A minibinder for 3-phospho-D-glycerate guanylyltransferase

The target is a 3-phospho-D-glycerate guanylyltransferase from Burkholderiaceae, or possibly one domain of it. Its site is formed by helices and loops, with hydrophobic surface bordered by several arginines. The binder has 67 residues and meets the site with two helices. Nothing here has been tested at the bench: the structures and all effects on binding are computed predictions.

Target sequence: MKTLVAIPMKAPARAKTRLAPAMNDRQRERLALLMFERTLGFFRGYWPDFDVMAVTDAGEIAALAERHGAGLLLETREAGLNAAAAQALRHALERGYERLVIVPGDVPVWLRAEVARVLALSRRHALTLAESYDGGTNLLALAPPQPFEFHYGPQSAARHARSARRRGLSVARCCLPFLARDIDTAADCVELAEAWAAGCGRGPAACKGARR

Starting binder: KMTKKEKRKKFRKEIKEALKILKKEIKKEKKKGKKKKSEDDYSLDDPGWIYEFLENLLDISKEDDDD

Here is the predicted structure of the unmutated complex.
């Protein structure tokens, strides 16, 4: 399945993180770059046949993407995640991709098994969403690429699903123990390790009860 | 209220705790497999990606100690 993985990424100086009480501006910028580089390496490593492209107006992000062998969709100006997603969709349509996968550059943890499950769902549904625990969207797959309005922001998983249903598109939604997890506090790091120790992400619904 | 220095120490302590938990689980999974004896290092399989992220996060947290 000819797949575009688009990674919207703004300049690290504009990145927000709730780890701010534990980090200064330079540490947050390094963290933003770390998560972006890891996202590039993850998708290029496990799915080398996918085209991976950064969507950015920032020269430092463009240079980093090139160093990792990823492509570039250069924005003329930073206009937010929804504009970046729309640009990726236009590119996917123009190039005849069979699937568009959008992943924000600030997702901290990727597991091959979880992403493989989401990609498998995307073969049976026009829209597939991997939700974060707080109601956001950490991975969106559109198969095939088609007209769609992006609603990144508060409660974006529900808003994306609603947008797709209004267009008559089939929708799959999933909430996976690691892909759904953001790292906002130091305690989240321990919880992440404990989720692995409890067997989450290695079997169906192993830690589904943690979601409230 | 905790100081900035105390918050940084607590942050690093919790990352180290998370790393200890993961390293223990990675070792348990390798022993249960018994396919070959490996060193007590993580791999680039799923738990290795988590371990590597937390290890890098700890390194980033230490930058202010060099002022």
């Amino acid at each position: 399945m000819k797949t575009l993985v688009a990674i919207p990424m703004k300049a690290p100086a504009r990145a927000k993180t709730r780890l701010a009480p534990a980090m200064n501006d330079r540490q947050r910028e390094r963290l933003a770059l770390l998560m972006f580089e890891r996202t590039l390496g993850f998708f290029r490593g496990y799915w080398p046949d996918f085209d991976v492209m950064a969507v950015t107006d920032a020269g430092e992000i463009a240079a980093l993407a090139e160093r990792h062998g990823a492509g570039l969709l250069l924005e003329t100006r930073e206009a937010g995640l929804n504009a970046a997603a729309a640009q990726a969709l236009r590119h996917a349509l123009e190039r005849g991709y069979e699937r568009l996968v959008i992943v924000p550059g600030d997702v901290p943890v990727w597991l091959r098994a979880e992403v493989a499950r989401v990609l498998a769902l995307s073969r049976r549904h026009a829209l597939t969403l991997a939700e974060s625990y707080d109601g956001g969207t950490n991975l969106l797959a559109l198969a095939p690429p088609q007209p769609f309005e992006f609603h990144y922001g508060p409660q974006s998983a529900a808003r994306h699903a609603r947008s797709a249903r209004r267009r008559g598109l089939s929708v799959a939604r999933c909430c996976l123990p690691f892909l759904a997890r953001d790292i906002d506090t130091a305690a989240d790091c321990v919880e992440l390790a404990e989720a692995w120790a409890a067997g989450c992400g290695r079997g169906p619904a192993a830690c589904k009860g943690a979601r409230r | 209220k905790m100081t900035k220095k105390e918050k940084r120490k607590k942050f690093r302590k919790e990352i180290k705790e998370a790393l200890k938990i993961l390293k223990k689980e990675i070792k348990k999974e390798k022993k249960k497999g018994k396919k070959k004896k490996s060193e007590d290092d993580y791999s680039l399989d799923d738990p290795g990606w988590i371990y590597e992220f937390l290890e890098n996060l700890l390194d980033i947290s230490k930058e202010d100690d060099d002022d």

Each design carries one or two swaps in the binder and is compared with the reference, the best design so far, which is initially the starting binder.

A18→L gives a far poorer predicted binder. In the reference, this first-helix alanine rests against the target's C189 and V190. With leucine, no reliable bound arrangement emerges, which suggests that there is room for little more than a methyl group.

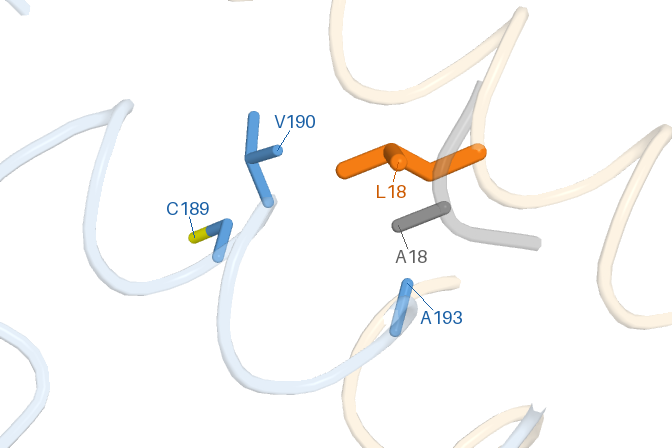
A18→L beside the target's C189, V190 and A193, with the old side chain gray, the new one orange and target residues blue. Dashes in these pictures mark polar contacts in a single prediction; only those that persist from model to model count as bonds in the text.

E52→D, in the second helix, leaves predicted binding essentially unchanged. Aspartate is shorter than glutamate but still forms the salt bridge to the target's R38. The reference stays.

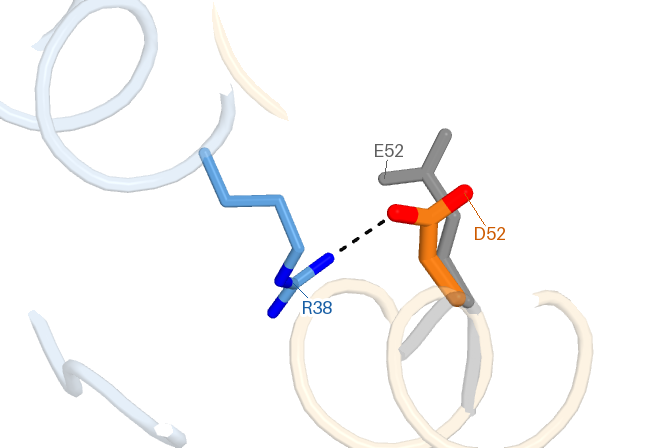
E52→D with the target's R38.

Together, A18→K and D45→M are predicted to diminish binding sharply. The lysine gives up the target's C189 and pairs with its E194, while the methionine, replacing an aspartate that hardly reached the target, lies against its L111, F178 and W196. The binder shifts, and its F11 leaves the target's L19 and A22. Crowding at position 18 is plausible, though either swap could be responsible.

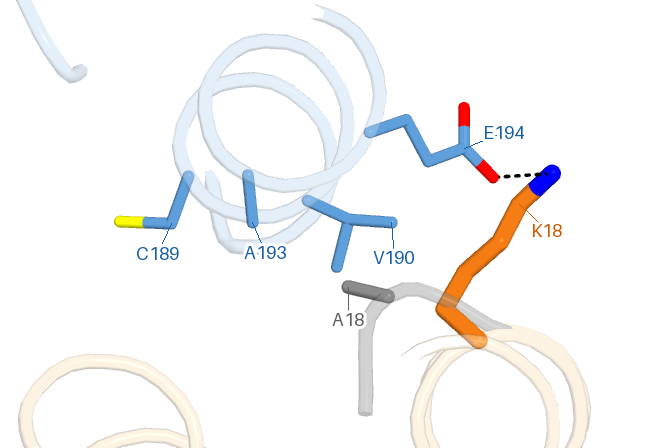
A18→K among the target's C189, V190, A193 and E194.

With F53→I, the design is much less likely to bind, by the model. The phenylalanine ring in the second helix spans the target's L31, L34, R38 and P108, whereas isoleucine touches only R38. Hydrophobicity alone seems insufficient without the ring's reach and breadth.

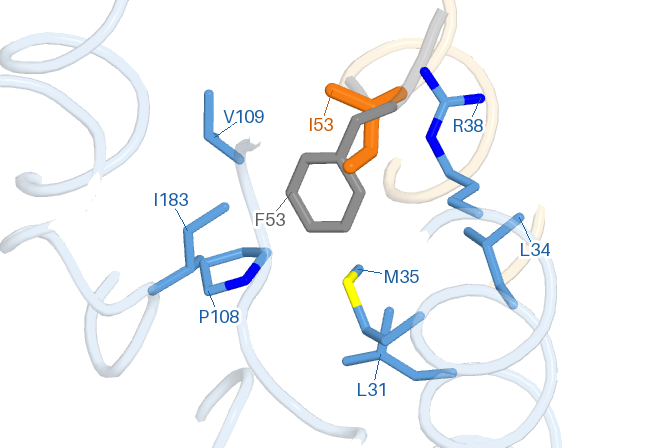
F53→I with target residues including L31, L34, R38 and P108.

L44→F makes a predicted binder about as good as the reference, and is not kept. A backbone hydrogen bond from this second-helix position to the target's Y46 gives way to packing on its R112, apparently an even trade.

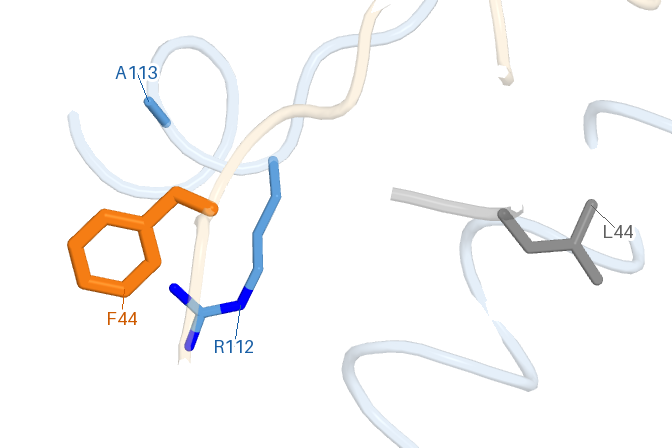
L44→F near the target's R112 and A113, with the old binder laid onto the new pose.

E29→K is predicted to diminish binding. This first-helix glutamate forms a hydrogen bond with the target's W196 and a salt bridge with its R202; lysine finds no lasting partner. A positive charge probably sits poorly beside the arginine.

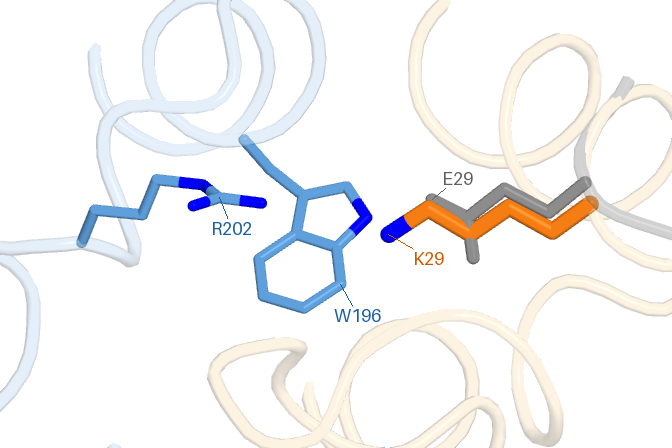
E29→K with the target's W196 and R202.

F53→E leaves the design far less likely to bind, by the model. The ring's contacts around the target's L31 and L34 are replaced by no convincing pose at all. Although the target's R38 is close, a carboxylate presumably cannot fill this largely nonpolar space or repay the cost of shedding water.

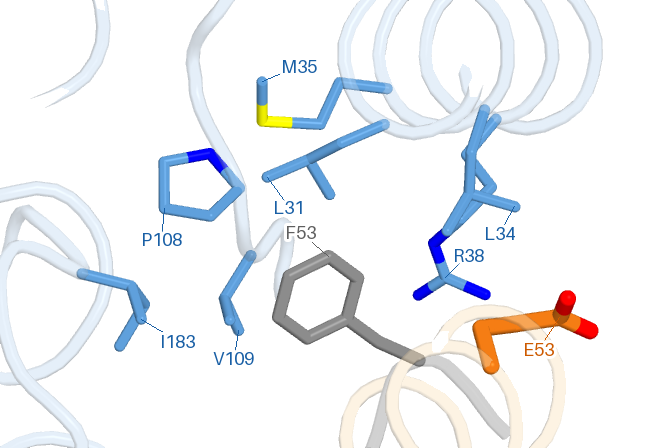
F53→E laid onto the reference pose, near the target's L31, L34, R38 and P108.

A much poorer predicted binder results from I60→T. Late in the second helix, isoleucine covers the target's M23, Q27, R30, L31 and L34. Threonine keeps M23 and Q27, including a backbone hydrogen bond to Q27, but loses the rest. The lost nonpolar coverage is the likely cause.

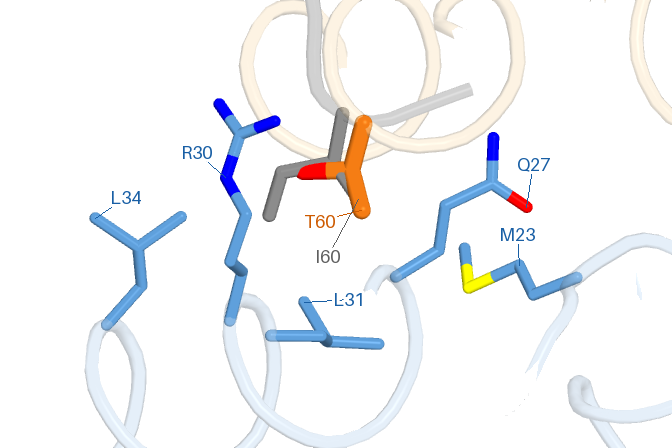
I60→T among the target's M23, Q27, R30, L31 and L34.

The pair I15→W and N56→Y is predicted to diminish binding greatly. Originally, I15 in the first helix grazes the target's C189, and N56 in the second lies on its L34. With both aromatic rings present, the binder cannot be placed with confidence. Excess bulk is a reasonable guess, but it cannot be pinned on either position.

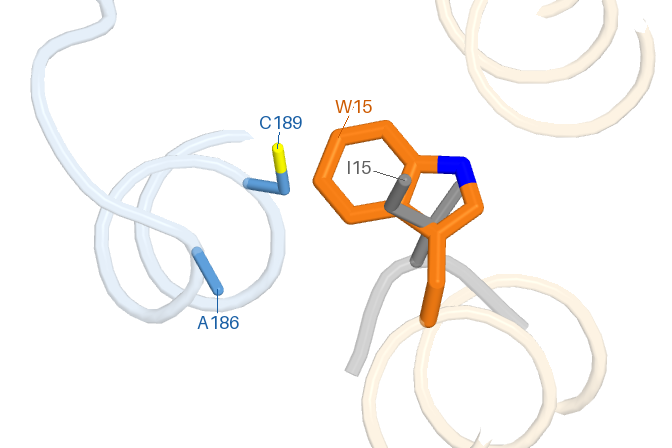
I15→W laid onto the reference pose, beside the target's A186 and C189.

Combining F11→L with A18→P yields a poorer predicted binder. The first-helix phenylalanine touches the target's L19, A22, M23 and A186, of which leucine retains only A186. Proline preserves the alanine's contacts but lacks the backbone NH that a helix uses for hydrogen bonding, so it may strain the fold. The two effects are not separated.

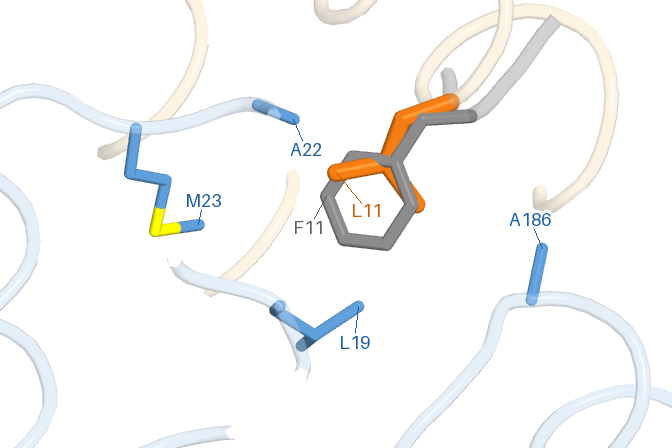
F11→L with the target's L19, A22, M23 and A186.

E52→R with L57→Y makes the design much less likely to bind, by the model. The salt bridge to the target's R38 disappears. In the second helix, tyrosine keeps the leucine's contacts with the target's M23 and L31 and extends to its L19 and C189, hydrogen-bonding to the L19 backbone. Meanwhile the binder's F11 loses L19 and M23, so the new ring may be displacing a neighbor.

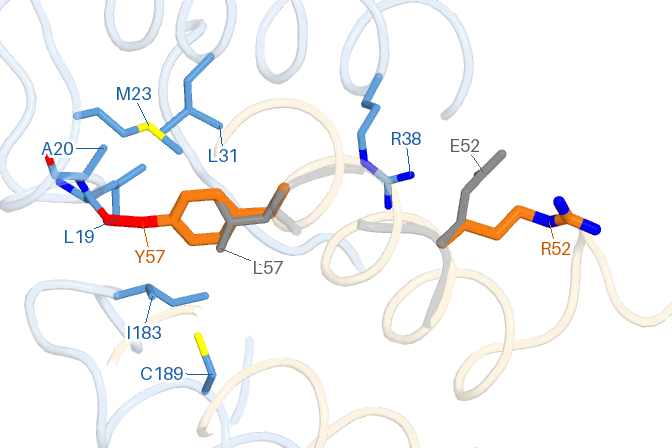
L57→Y and E52→R with target residues including L19, M23, L31, R38 and C189.

R8→K and E52→K together have little effect on predicted binding, and the reference stays. Either residue at position 8, in the first helix, only brushes the target's A22. K52 loses the salt bridge to the target's R38, so that bridge appears dispensable. By inference, tyrosine is the likelier source of trouble in the preceding design.

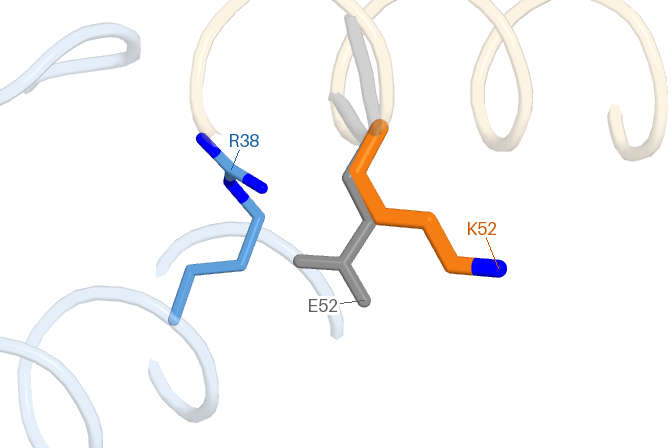
E52→K with the target's R38.

I15→Y is a far poorer predicted binder. Tyrosine presses on the target's C189, which isoleucine scarcely reaches, while the binder's E29 loses contact with the target's W196. As with tryptophan here, a large ring may disturb the seating of the first helix, although the contacts do not establish this.

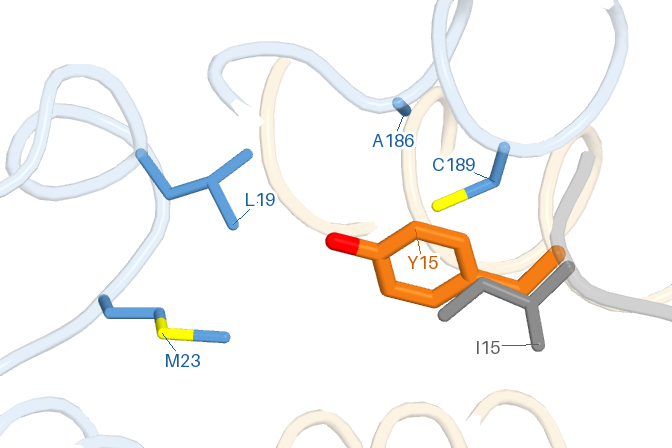
I15→Y beside the target's L19, M23, A186 and C189.

F11→Q and E14→L together are predicted to boost binding, and this design becomes the reference. Glutamine keeps only the target's A186 from the ring's former contacts. About a helical turn away, leucine trades the glutamate's hydrogen bond to the backbone of the target's A187 for packing across A186, A187 and V190. That nonpolar patch should suit leucine, but neither swap is tried alone, so the credit belongs to the pair.

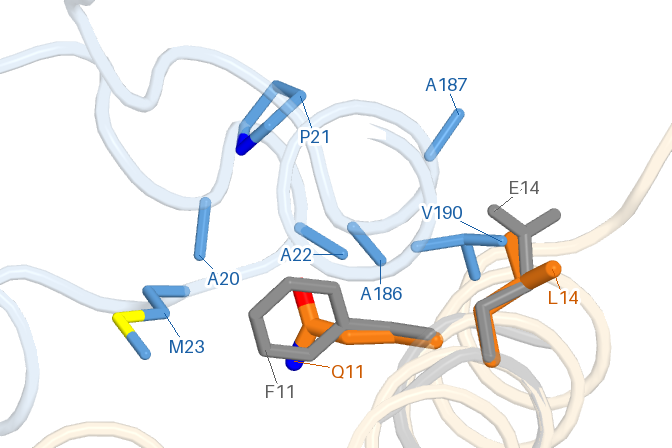
F11→Q and E14→L with target residues including A22, M23, A186, A187 and V190.

Against this new reference, E25→F is less likely to bind, by the model. Both side chains at this first-helix position lie on the target's W196 and A197, so the ring gains no new partner. Elsewhere, the binder's Y42 gains packing while hydrogen bonds from its E29, L44 and D46 are lost. The contacts offer no clear explanation.

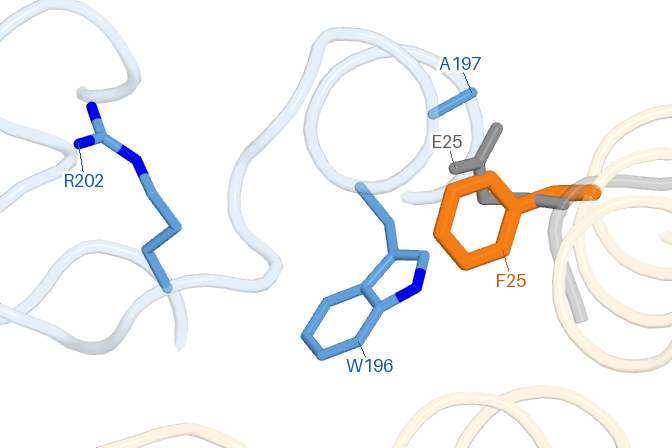
E25→F near the target's W196, A197 and R202.

P47→V produces a better predicted binder and is carried forward into the reference. Near the start of the second helix, valine touches the target's W196 just as proline does. The gains lie in the binder's connecting loop: Y42 settles against the target's L111 and A113, and the E39 backbone forms a hydrogen bond with its R112. Removing proline's constraint may let the loop adjust, though similar Y42 contacts also appear with E25→F and cannot be the whole explanation.

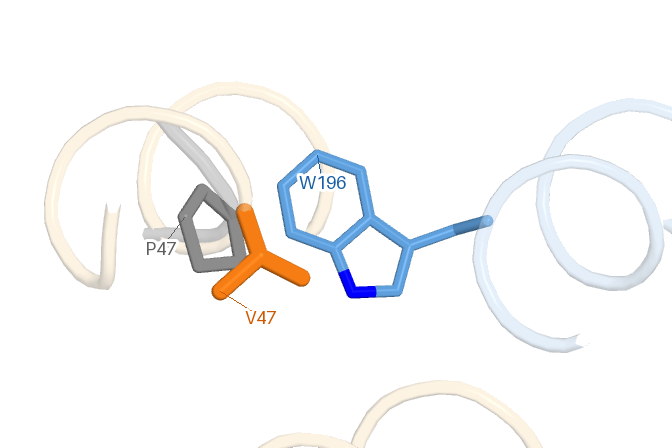
P47→V with the target's W196.

I50→E is predicted to diminish binding, so the reference stays. This second-helix isoleucine nestles among the target's L111, F178, L192 and W196. Glutamate forms hydrogen bonds with W196 and the A193 backbone but abandons L111 and F178. The new bonds probably cannot offset a charge in hydrophobic surroundings.

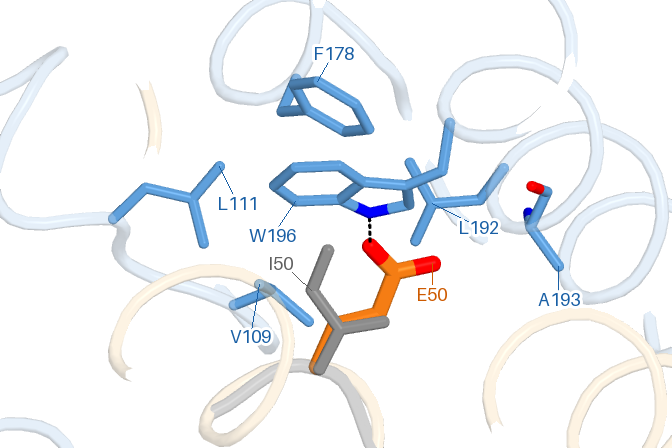
I50→E among target residues including L111, F178, L192, A193 and W196.

The best design overall carries F11→Q, E14→L and P47→V. It is a far better predicted binder than the starting sequence, and its interface is modelled with confidence.

Final binder: KMTKKEKRKKQRKLIKEALKILKKEIKKEKKKGKKKKSEDDYSLDDVGWIYEFLENLLDISKEDDDD

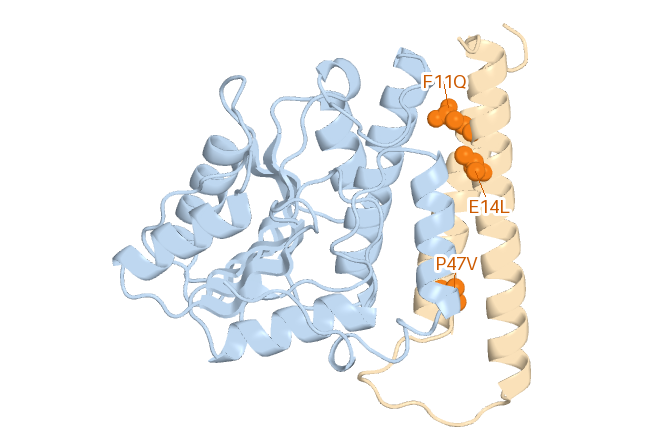
The final complex, with the target pale blue, the binder pale orange and side chains that differ from the start as orange spheres.

For this target, the predictions favor a closely fitted hydrophobic face on the binder's second helix: I50 against the target's L111, F178, L192 and W196, the F53 ring against its L31, L34 and P108, and I60 against its M23 and L31. They also favor valine over proline at binder position 47. The binder's W49 and loop residue Y42 make broad contacts too, although neither is varied.

On the first helix, the predictions favor a small alanine at 18, facing the target's C189 and V190, and Q11 together with L14 over its A186, A187 and V190. Glutamate is preferred to phenylalanine at 25 and to lysine at 29, whereas the charge at 52 seems to matter little. They argue against acids at 50 and 53, smaller side chains at 53 and 60, and added bulk at 15, 18 and possibly 57.